# A minibinder against the bacterial UPF0102 protein A3G24_03390

The surface that the binder covered on A3G24_03390 combined one face of an N-terminal helix, parts of neighbouring strands and a proline-containing loop near the C-terminus. The binder was a helical protein of 70 residues. All structures and binding effects described here were predicted by computation, not measured.

Target sequence: MNRRGEAAESLAAAFLQARGLTVTERNYRCRFGEIDIVARDGATLVFVEVRRRKSDAFGGPAESITAAKRAKIIRAARHYLSRRRSAPPCRFDAVLIHGEPPRIEWIRNAFGE

Starting binder sequence: SKLERLKAEAKAILEKYFKNAEELLKGIVIYGRNEKNFKELKKALGVYMGKKIAKKLMKIVREIIEEEAQ

A model of the two together, with the target as the first chain:
């Protein structure tokens, strides 16, 4: 992960906390994949993918979370949940940092299984 | 008030680099209450606005945090 990716994750964590989420873990990694941010929205466990866009151009496929990436995130989340005594409700969100100057966007339920 | 002036100053700096500066400032203050997070934010903002400007901003953020703690 490069310096801009690390920076984007830190700003995303701050942004989510402004929106009422509690960031509980960052950069969870397991043999199946990785999760940028784990947060709580009340009782709901939220797995967050942070995406950074470098260009001024309007959206394109590069800003989408690919099916392969989604599968890895879902597998990592399943592994995260397997270590808990109970499985709370969960969802998958995204935070996009895009445009020039950058805007931070939070997308609830960005993907699921 | 002193707090309002500090927030306006911080927002004015952020607006040069981010479209949603006011919302972002709220998050920076909340997240930055933890010292490890404060240091991470300073580094992250340095990537977007340069080290000198990020240091200036985070000094104001520290003052905001201290004012809110009173």
């Amino acid at each position: 992960m490069n310096r801009r990716g690390e920076a984007a994750e830190s700003l995303a964590a701050a942004f989510l906390q402004a929106r009422g989420l509690t960031v509980t873990e960052r950069n969870y990694r397991c043999r199946f994949g990785e999760i940028d941010i784990v947060a709580r929205d009340g009782a709901t466990l939220v797995f967050v993918e942070v995406r950074r866009r470098k260009s001024d151009a309007f959206g394109g496929p590069a800003e989408s979370i690919t099916a392969a990436k989604r599968a890895k995130i879902i597998r990592a989340a399943r592994h995260y949940l397997s270590r808990r005594r109970s499985a709370p409700p969960c969802r998958f969100d995204a935070v996009l940092i895009h445009g020039e100057p950058p805007r931070i966007e939070w997308i609830r339920n960005a993907f699921g299984e | 008030s002193k707090l309002e002036r500090l927030k306006a100053e911080a927002k004015a700096i952020l607006e040069k680099y981010f479209k949603n500066a006011e919302e972002l400032l709220k998050g920076i203050v909340i997240y930055g209450r933890n010292e490890k997070n404060f240091k991470e934010l300073k580094k992250a903002l340095g990537v977007y606005m340069g080290k000198k400007i990020a240091k200036k901003l985070m000094k104001i953020v520290r003052e905001i945090i201290e004012e809110e703690a009173q």

The target's helix offered A7, L11, A14 and F15, its loop P101 and P102, and the next strand R103 and I104. The binder met this surface with its second and third helices and the loop before them. Swaps always refer to the binder, and each mutant was compared with its parent, the best design up to that point.

## Binder position 48 and the loop

The Y48R mutant's predicted grip on the target was looser than before. In helix 3, the tyrosine had rested against the target's A7, L11 and P102. Arginine kept P102 and formed a salt bridge with the target's E100, but left the helix residues. An exposed charge pair was probably poor compensation for a ring covering a nonpolar patch.

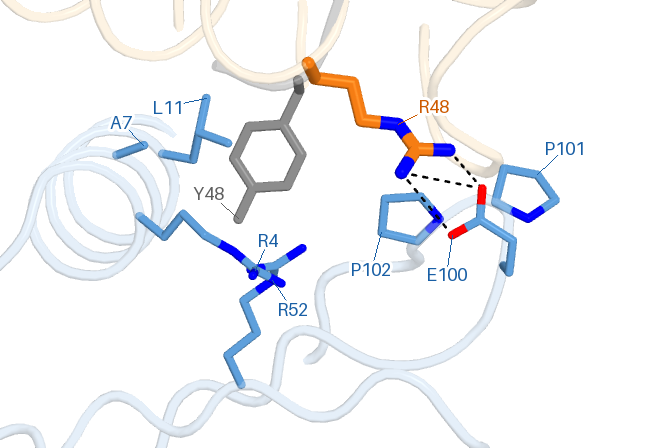
Y48R near target A7, L11, E100 and P102, with the old side chain gray, the new one orange and target residues blue. Only one of the repeated predictions is pictured each time, with dashes for its possible hydrogen bonds; some don't hold up in repeat predictions, and the text doesn't count them.

Applied together, N20I, E23W and K43Q were predicted to disfavor binding strongly. In the loop, isoleucine touched the target's F15 and I104 but lacked asparagine's hydrogen bond to the I104 backbone. In helix 2, tryptophan lay against the target's A18 and R19 at the expense of a salt bridge to R19. Position 43 lost only a faint contact. The backbone hydrogen bond from binder K19 to target P102 also vanished, suggesting that added nonpolar contact could not replace the polar anchors.

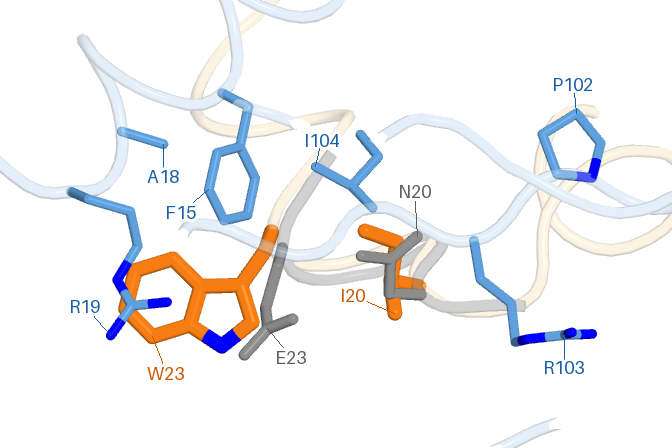
N20I and E23W near target F15, A18, R19 and I104.

Under F18Y, K19D and L45T, the modelled interface became much weaker. Aspartate made a salt bridge with the target's R103, but position 19 gave up P101 and its backbone bond to P102, while binder N20 lost its bond to I104. Positions 18 and 45 both left the target's L11. No swap could be blamed alone, but matching the arginine's charge did not rescue the combination.

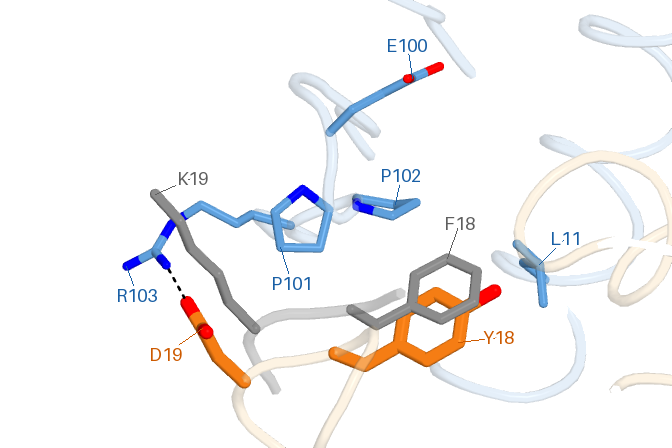
K19D and F18Y near target L11, P101, P102 and R103.

Under K19Q, predicted affinity went up. Glutamine preserved the lysine's contacts with the target's P101 and R103 and the backbone bond to P102, then added hydrogen bonds to the P101 backbone and to R103. A neutral amide, able to both donate and accept hydrogen bonds, plausibly suited this spot better than a positive charge beside an arginine. This mutant became the parent.

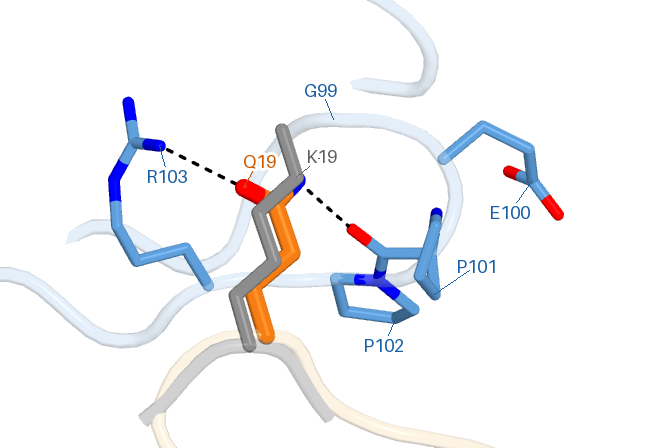
K19Q near target P101, P102 and R103.

## Along the target's helix

Compared with the new parent, F18M, E23Q and Y48V produced looser predicted binding. Methionine in the loop exchanged the target's L11 for I104, glutamine lost the salt bridge to the target's R19, and valine only brushed L11 and P102. Binder V47 also slipped off the target's R4. Removing both rings from L11 may have mattered, though the lost charge pair was an equally possible cause.

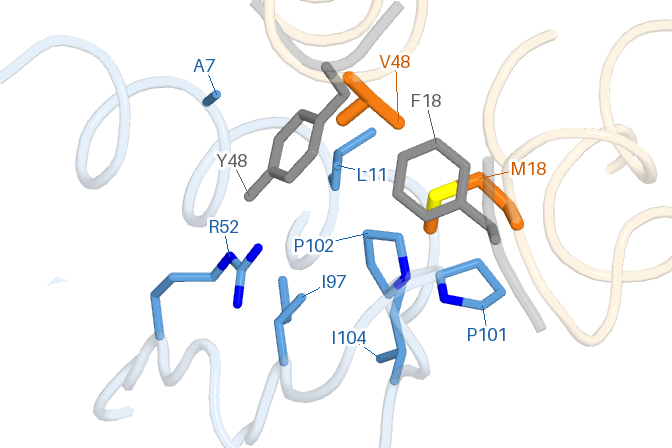
Y48V and F18M near target A7, L11, P102 and I104.

The F18I and L24W mutant's computed grip was far looser than before. Tryptophan in helix 2 reached the target's L11 and F15 as well as I104, while isoleucine kept P102 but lost L11. Binder Y48 gained a hydrogen bond to the target's R52, yet the loop lost its bonds to the backbones of P101 and I104. The bulky indole may have displaced the loop.

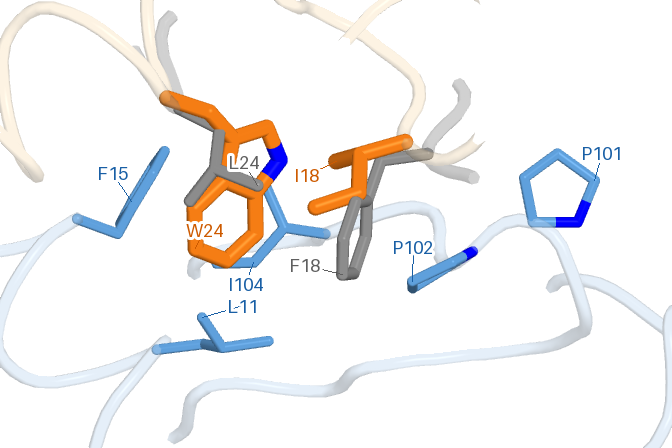
L24W and F18I near target L11, F15, P102 and I104.

Applied to the parent, I30L and E40M favored binding in the prediction. Leucine in helix 2 settled against the target's Q17, which isoleucine had only grazed. Methionine in helix 3 surrendered a salt bridge to the target's R26 and made only light contact there and at S10. Leucine's fit and its greater liking for helices could explain the gain, but the swaps were not separated. Both were carried forward.

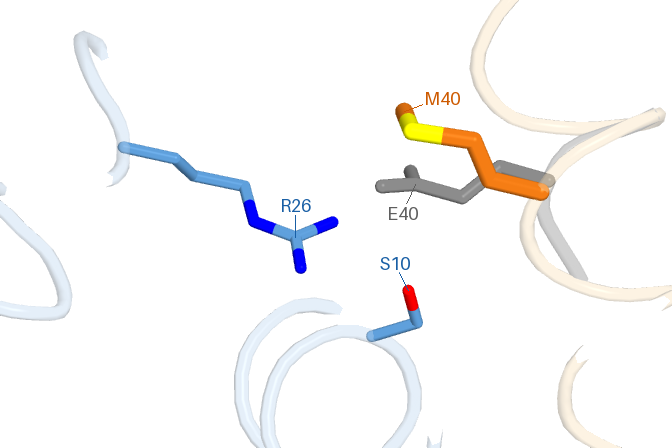
E40M near target S10 and R26.

Under Y48M, the predicted interface became much weaker. Methionine retained the target's L11 but lost A7 and P102. Like arginine and valine, it covered only part of the tyrosine's footprint, suggesting that a broad ring was needed to span the target's helix and loop.

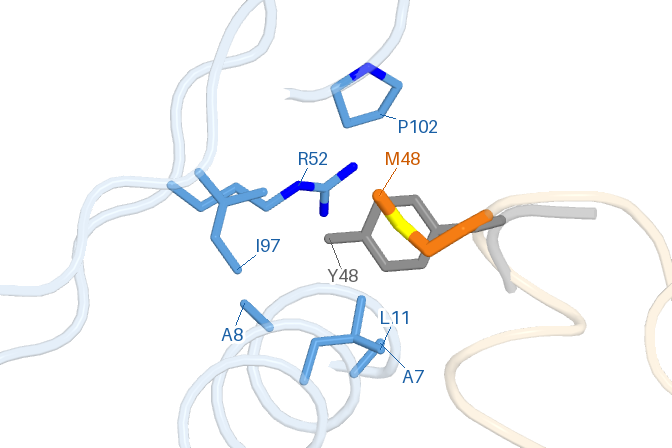
Y48M near target A7, L11 and P102.

Under G27M and M40D, predicted affinity fell sharply. Glycine in helix 2 had sat lightly against the target's A14 and A18. Methionine contacted F15 and A18, but binder K26 lost its own contact with A18, and binder E23 its close fit against the target's R19. Aspartate 40 formed no salt bridge with the target's R26. A side chain at position 27 may have propped the helices apart, although aspartate, a poor helix former, could also have contributed.

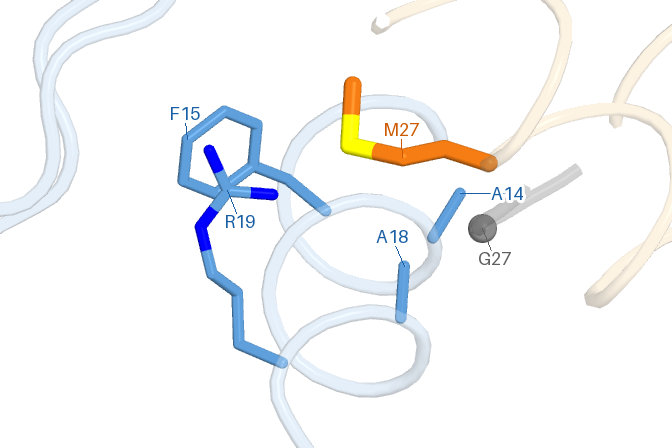
G27M near target A14, F15, A18 and R19.

## The target's strand and the flanking helix contacts

N20Q, A21P and L45N, compared with the parent, produced tighter predicted binding. Glutamine kept the hydrogen bond to the target's I104 backbone, and its longer side chain also lay along R103 and I104. Proline made no lasting target contact, but may have steadied the start of helix 2. Asparagine 45 largely withdrew from the target's L11. Glutamine offered the most visible explanation, though it was not tested alone, and all three swaps entered the parent.

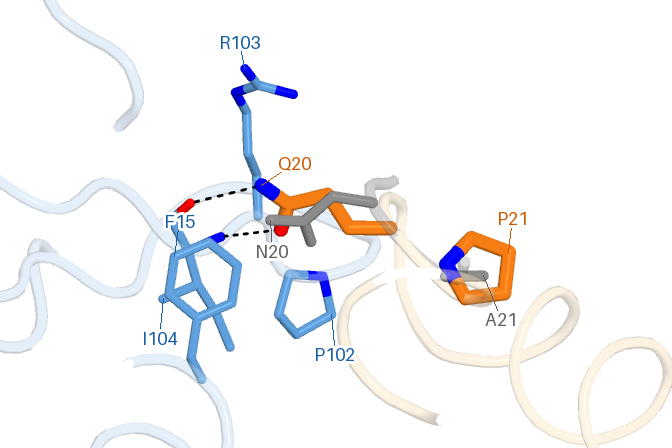
N20Q and A21P near target P102, R103 and I104.

The L30I and M40A mutant's predicted grip was far looser than before. The binder was modelled in a different pose, with position 30 moved from the target's Q17 to R4 and A7, and position 40 from S10 and R26 to the prolines. Isoleucine 30 had supported the original pose earlier, so it seemed unlikely to be the sole cause.

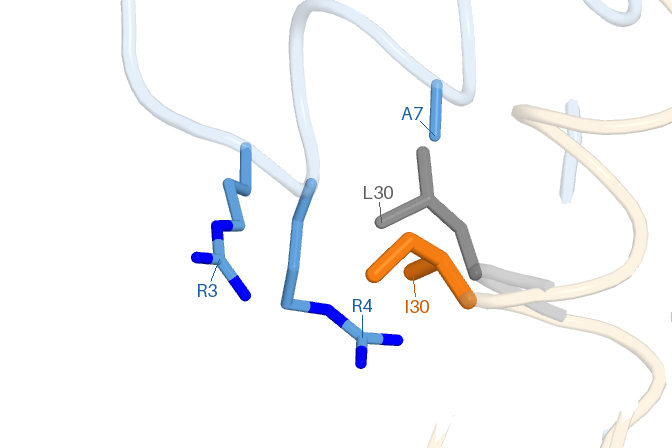
L30I near target R3, R4 and A7, with the old binder laid onto the new pose.

Applied to the parent, A44L strongly disfavored modelled binding. The alanine in helix 3 had nestled against the target's A7 and L11. Leucine lay against E6 and A7 instead, and binder Y31 lost its hydrogen bond to the target's R26. There was apparently room for little more than a methyl group.

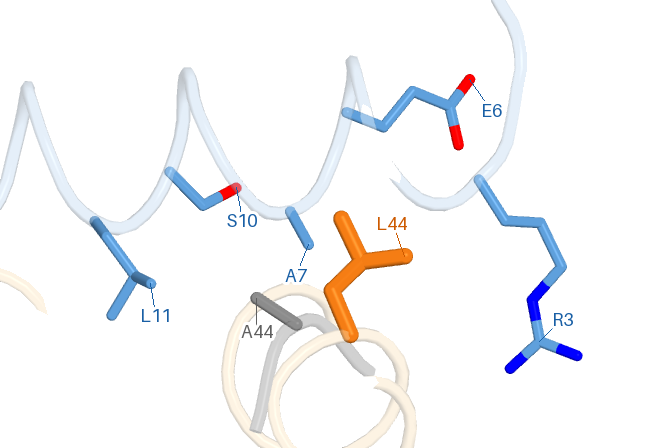
A44L near target E6, A7 and L11.

Under Q19R, E23L and L24I, the interface was predicted to become much weaker. No reliable pose emerged, so the new contacts were unknown. The swaps removed the amide that bonded to the target's P101 backbone and the acid that paired with its R19, and reshaped a leucine near L11 and I104. Any of these might have contributed.

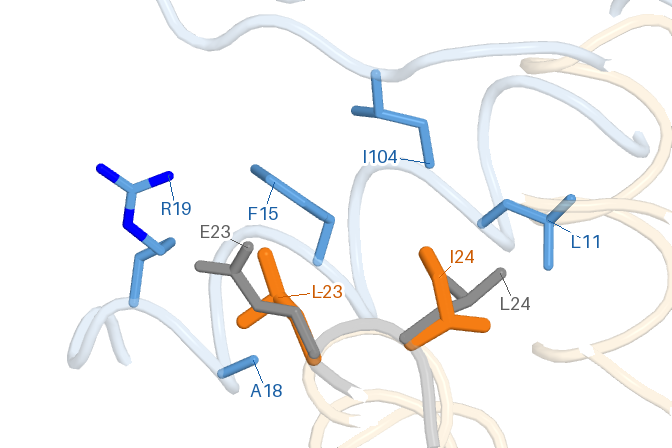
E23L and L24I near target L11, F15, R19 and I104, with the mutant laid onto the earlier design's pose.

Under Y31W, computed affinity went down. The tyrosine in helix 2 had covered the target's A13, A14, Q17 and V23 and hydrogen-bonded to R26. Tryptophan lay against S10 and R26 but lost V23 and the hydrogen bond, while binder L30 came away from Q17. Tyrosine's narrower ring and terminal hydroxyl seemed the better match.

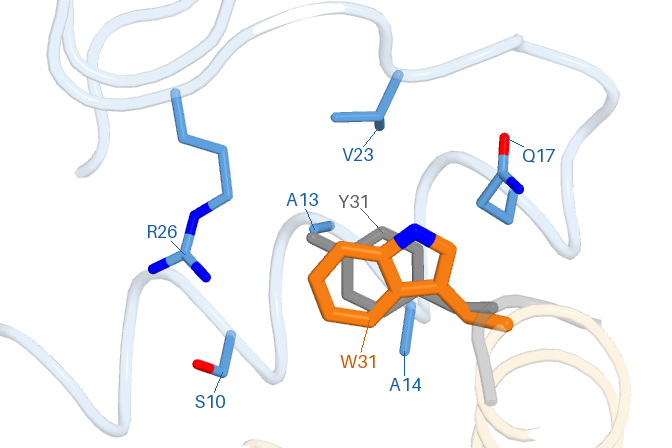
Y31W near target A13, A14, Q17, V23 and R26.

Q20H, compared with the parent, produced much looser predicted binding. Histidine only skimmed the target's I104, losing both the bond to its backbone and the contact with R103. Asparagine and glutamine had made that bond, whereas isoleucine and histidine had not, pointing to a need for an amide here.

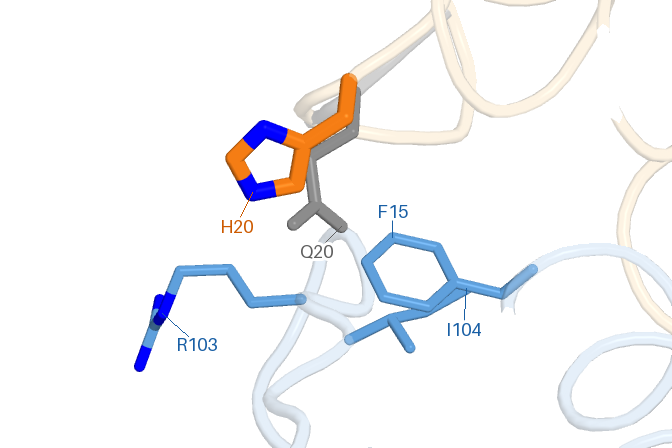
Q20H near target F15, R103 and I104.

## Around the target's L11 and the edges of the site

The L24F mutant's predicted grip was far looser than before. Leucine had made only glancing contact with the target's L11 and I104, and the mutant could not be placed with confidence. Together with the tryptophan mutant, this hinted at too little space for a ring, though no contacts were available to confirm it.

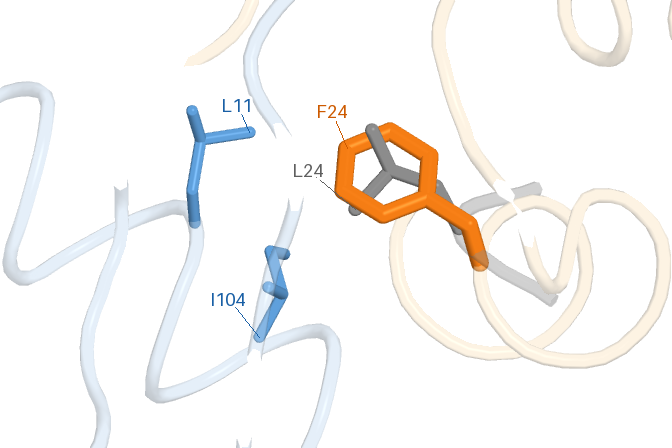
L24F near target L11 and I104.

Applied to the parent, V47E was about neutral for predicted binding. Glutamate in helix 3 kept the target's R3 and A7, lost R4 and formed no salt bridge with either arginine. This edge position was probably exposed enough to tolerate a charge without profiting from it. The parent kept valine.

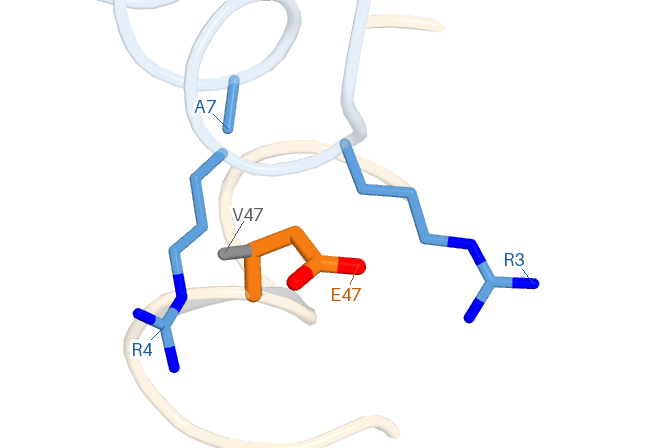
V47E near target R3, R4 and A7.

Under L41A, the modelled interface became much weaker. The leucine in helix 3 had only brushed the target's S10, L11 and A14, and alanine lost even that. Binder M40 gained the target's E6, but binder L30 and Y31 both left Q17, and Y31 also left V23. The leucine probably acted as a support that held helix 2 in position.

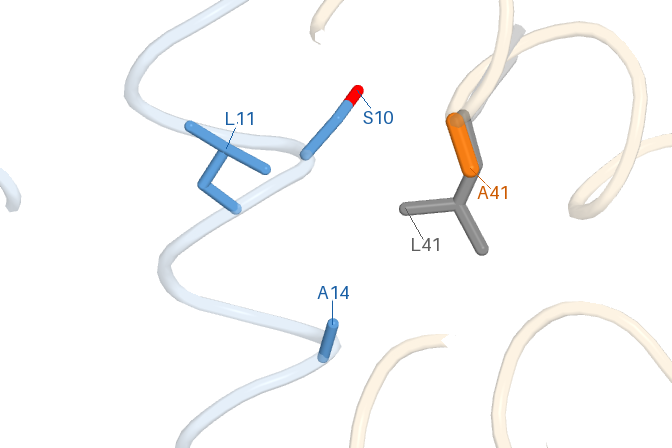
L41A near target S10, L11 and A14.

Under Y17M, Q19I and L30Q, predicted affinity dropped steeply. Position 17, in helix 1, remained at the fringe of the target's prolines. Isoleucine 19 kept the target's R103 but lost the hydrogen bonds to P101 and P102, and binder Q20 came off R103. Glutamine 30 loosened the contact with the target's Q17. The loss at the loop was a likely contributor, although it was not isolated.

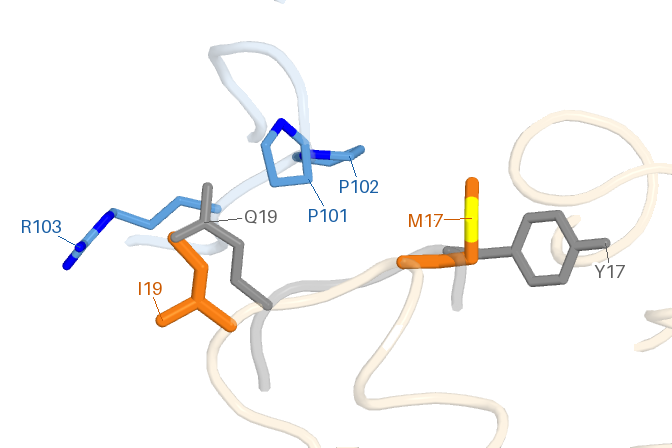
Q19I and Y17M near target P101, P102 and R103.

## What this target wants from a binder

The best design carried K19Q, N20Q, A21P, I30L, E40M and L45N. It was predicted to bind far better than the starting design, with a confidently modelled interface.

Final binder sequence: SKLERLKAEAKAILEKYFQQPEELLKGIVLYGRNEKNFKMLKKANGVYMGKKIAKKLMKIVREIIEEEAQ

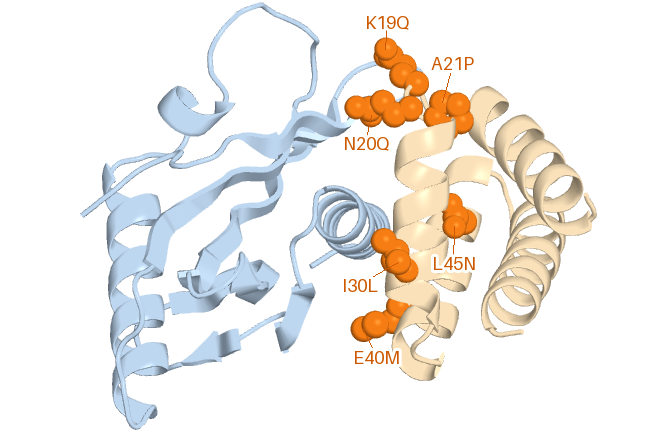
The final complex, with the target pale blue, the binder pale orange and side chains that differ from the start as orange spheres.

The predictions favored glutamines at binder positions 19 and 20, in a loop hydrogen-bonded to the target's backbone at P101, P102 and I104. They favored Y48 spanning the target's A7, L11 and P102, a small A44 beside it, and Y31 lying across the target's helix to reach R26. The lightly touching L24 and L41 were best left as leucines. Evidence for binder F18 over L11, E23 paired with the target's R19, a bare G27 and the L30 and M40 pair came only from combined swaps.

The predictions argued against added bulk at binder positions 24, 31 and 44, against shrinking position 41, and against trading backbone hydrogen bonds or aromatic cover for new salt bridges. Position 47 tolerated a change. Throughout, a swap's own new contacts were a poor guide unless its neighbours also kept theirs.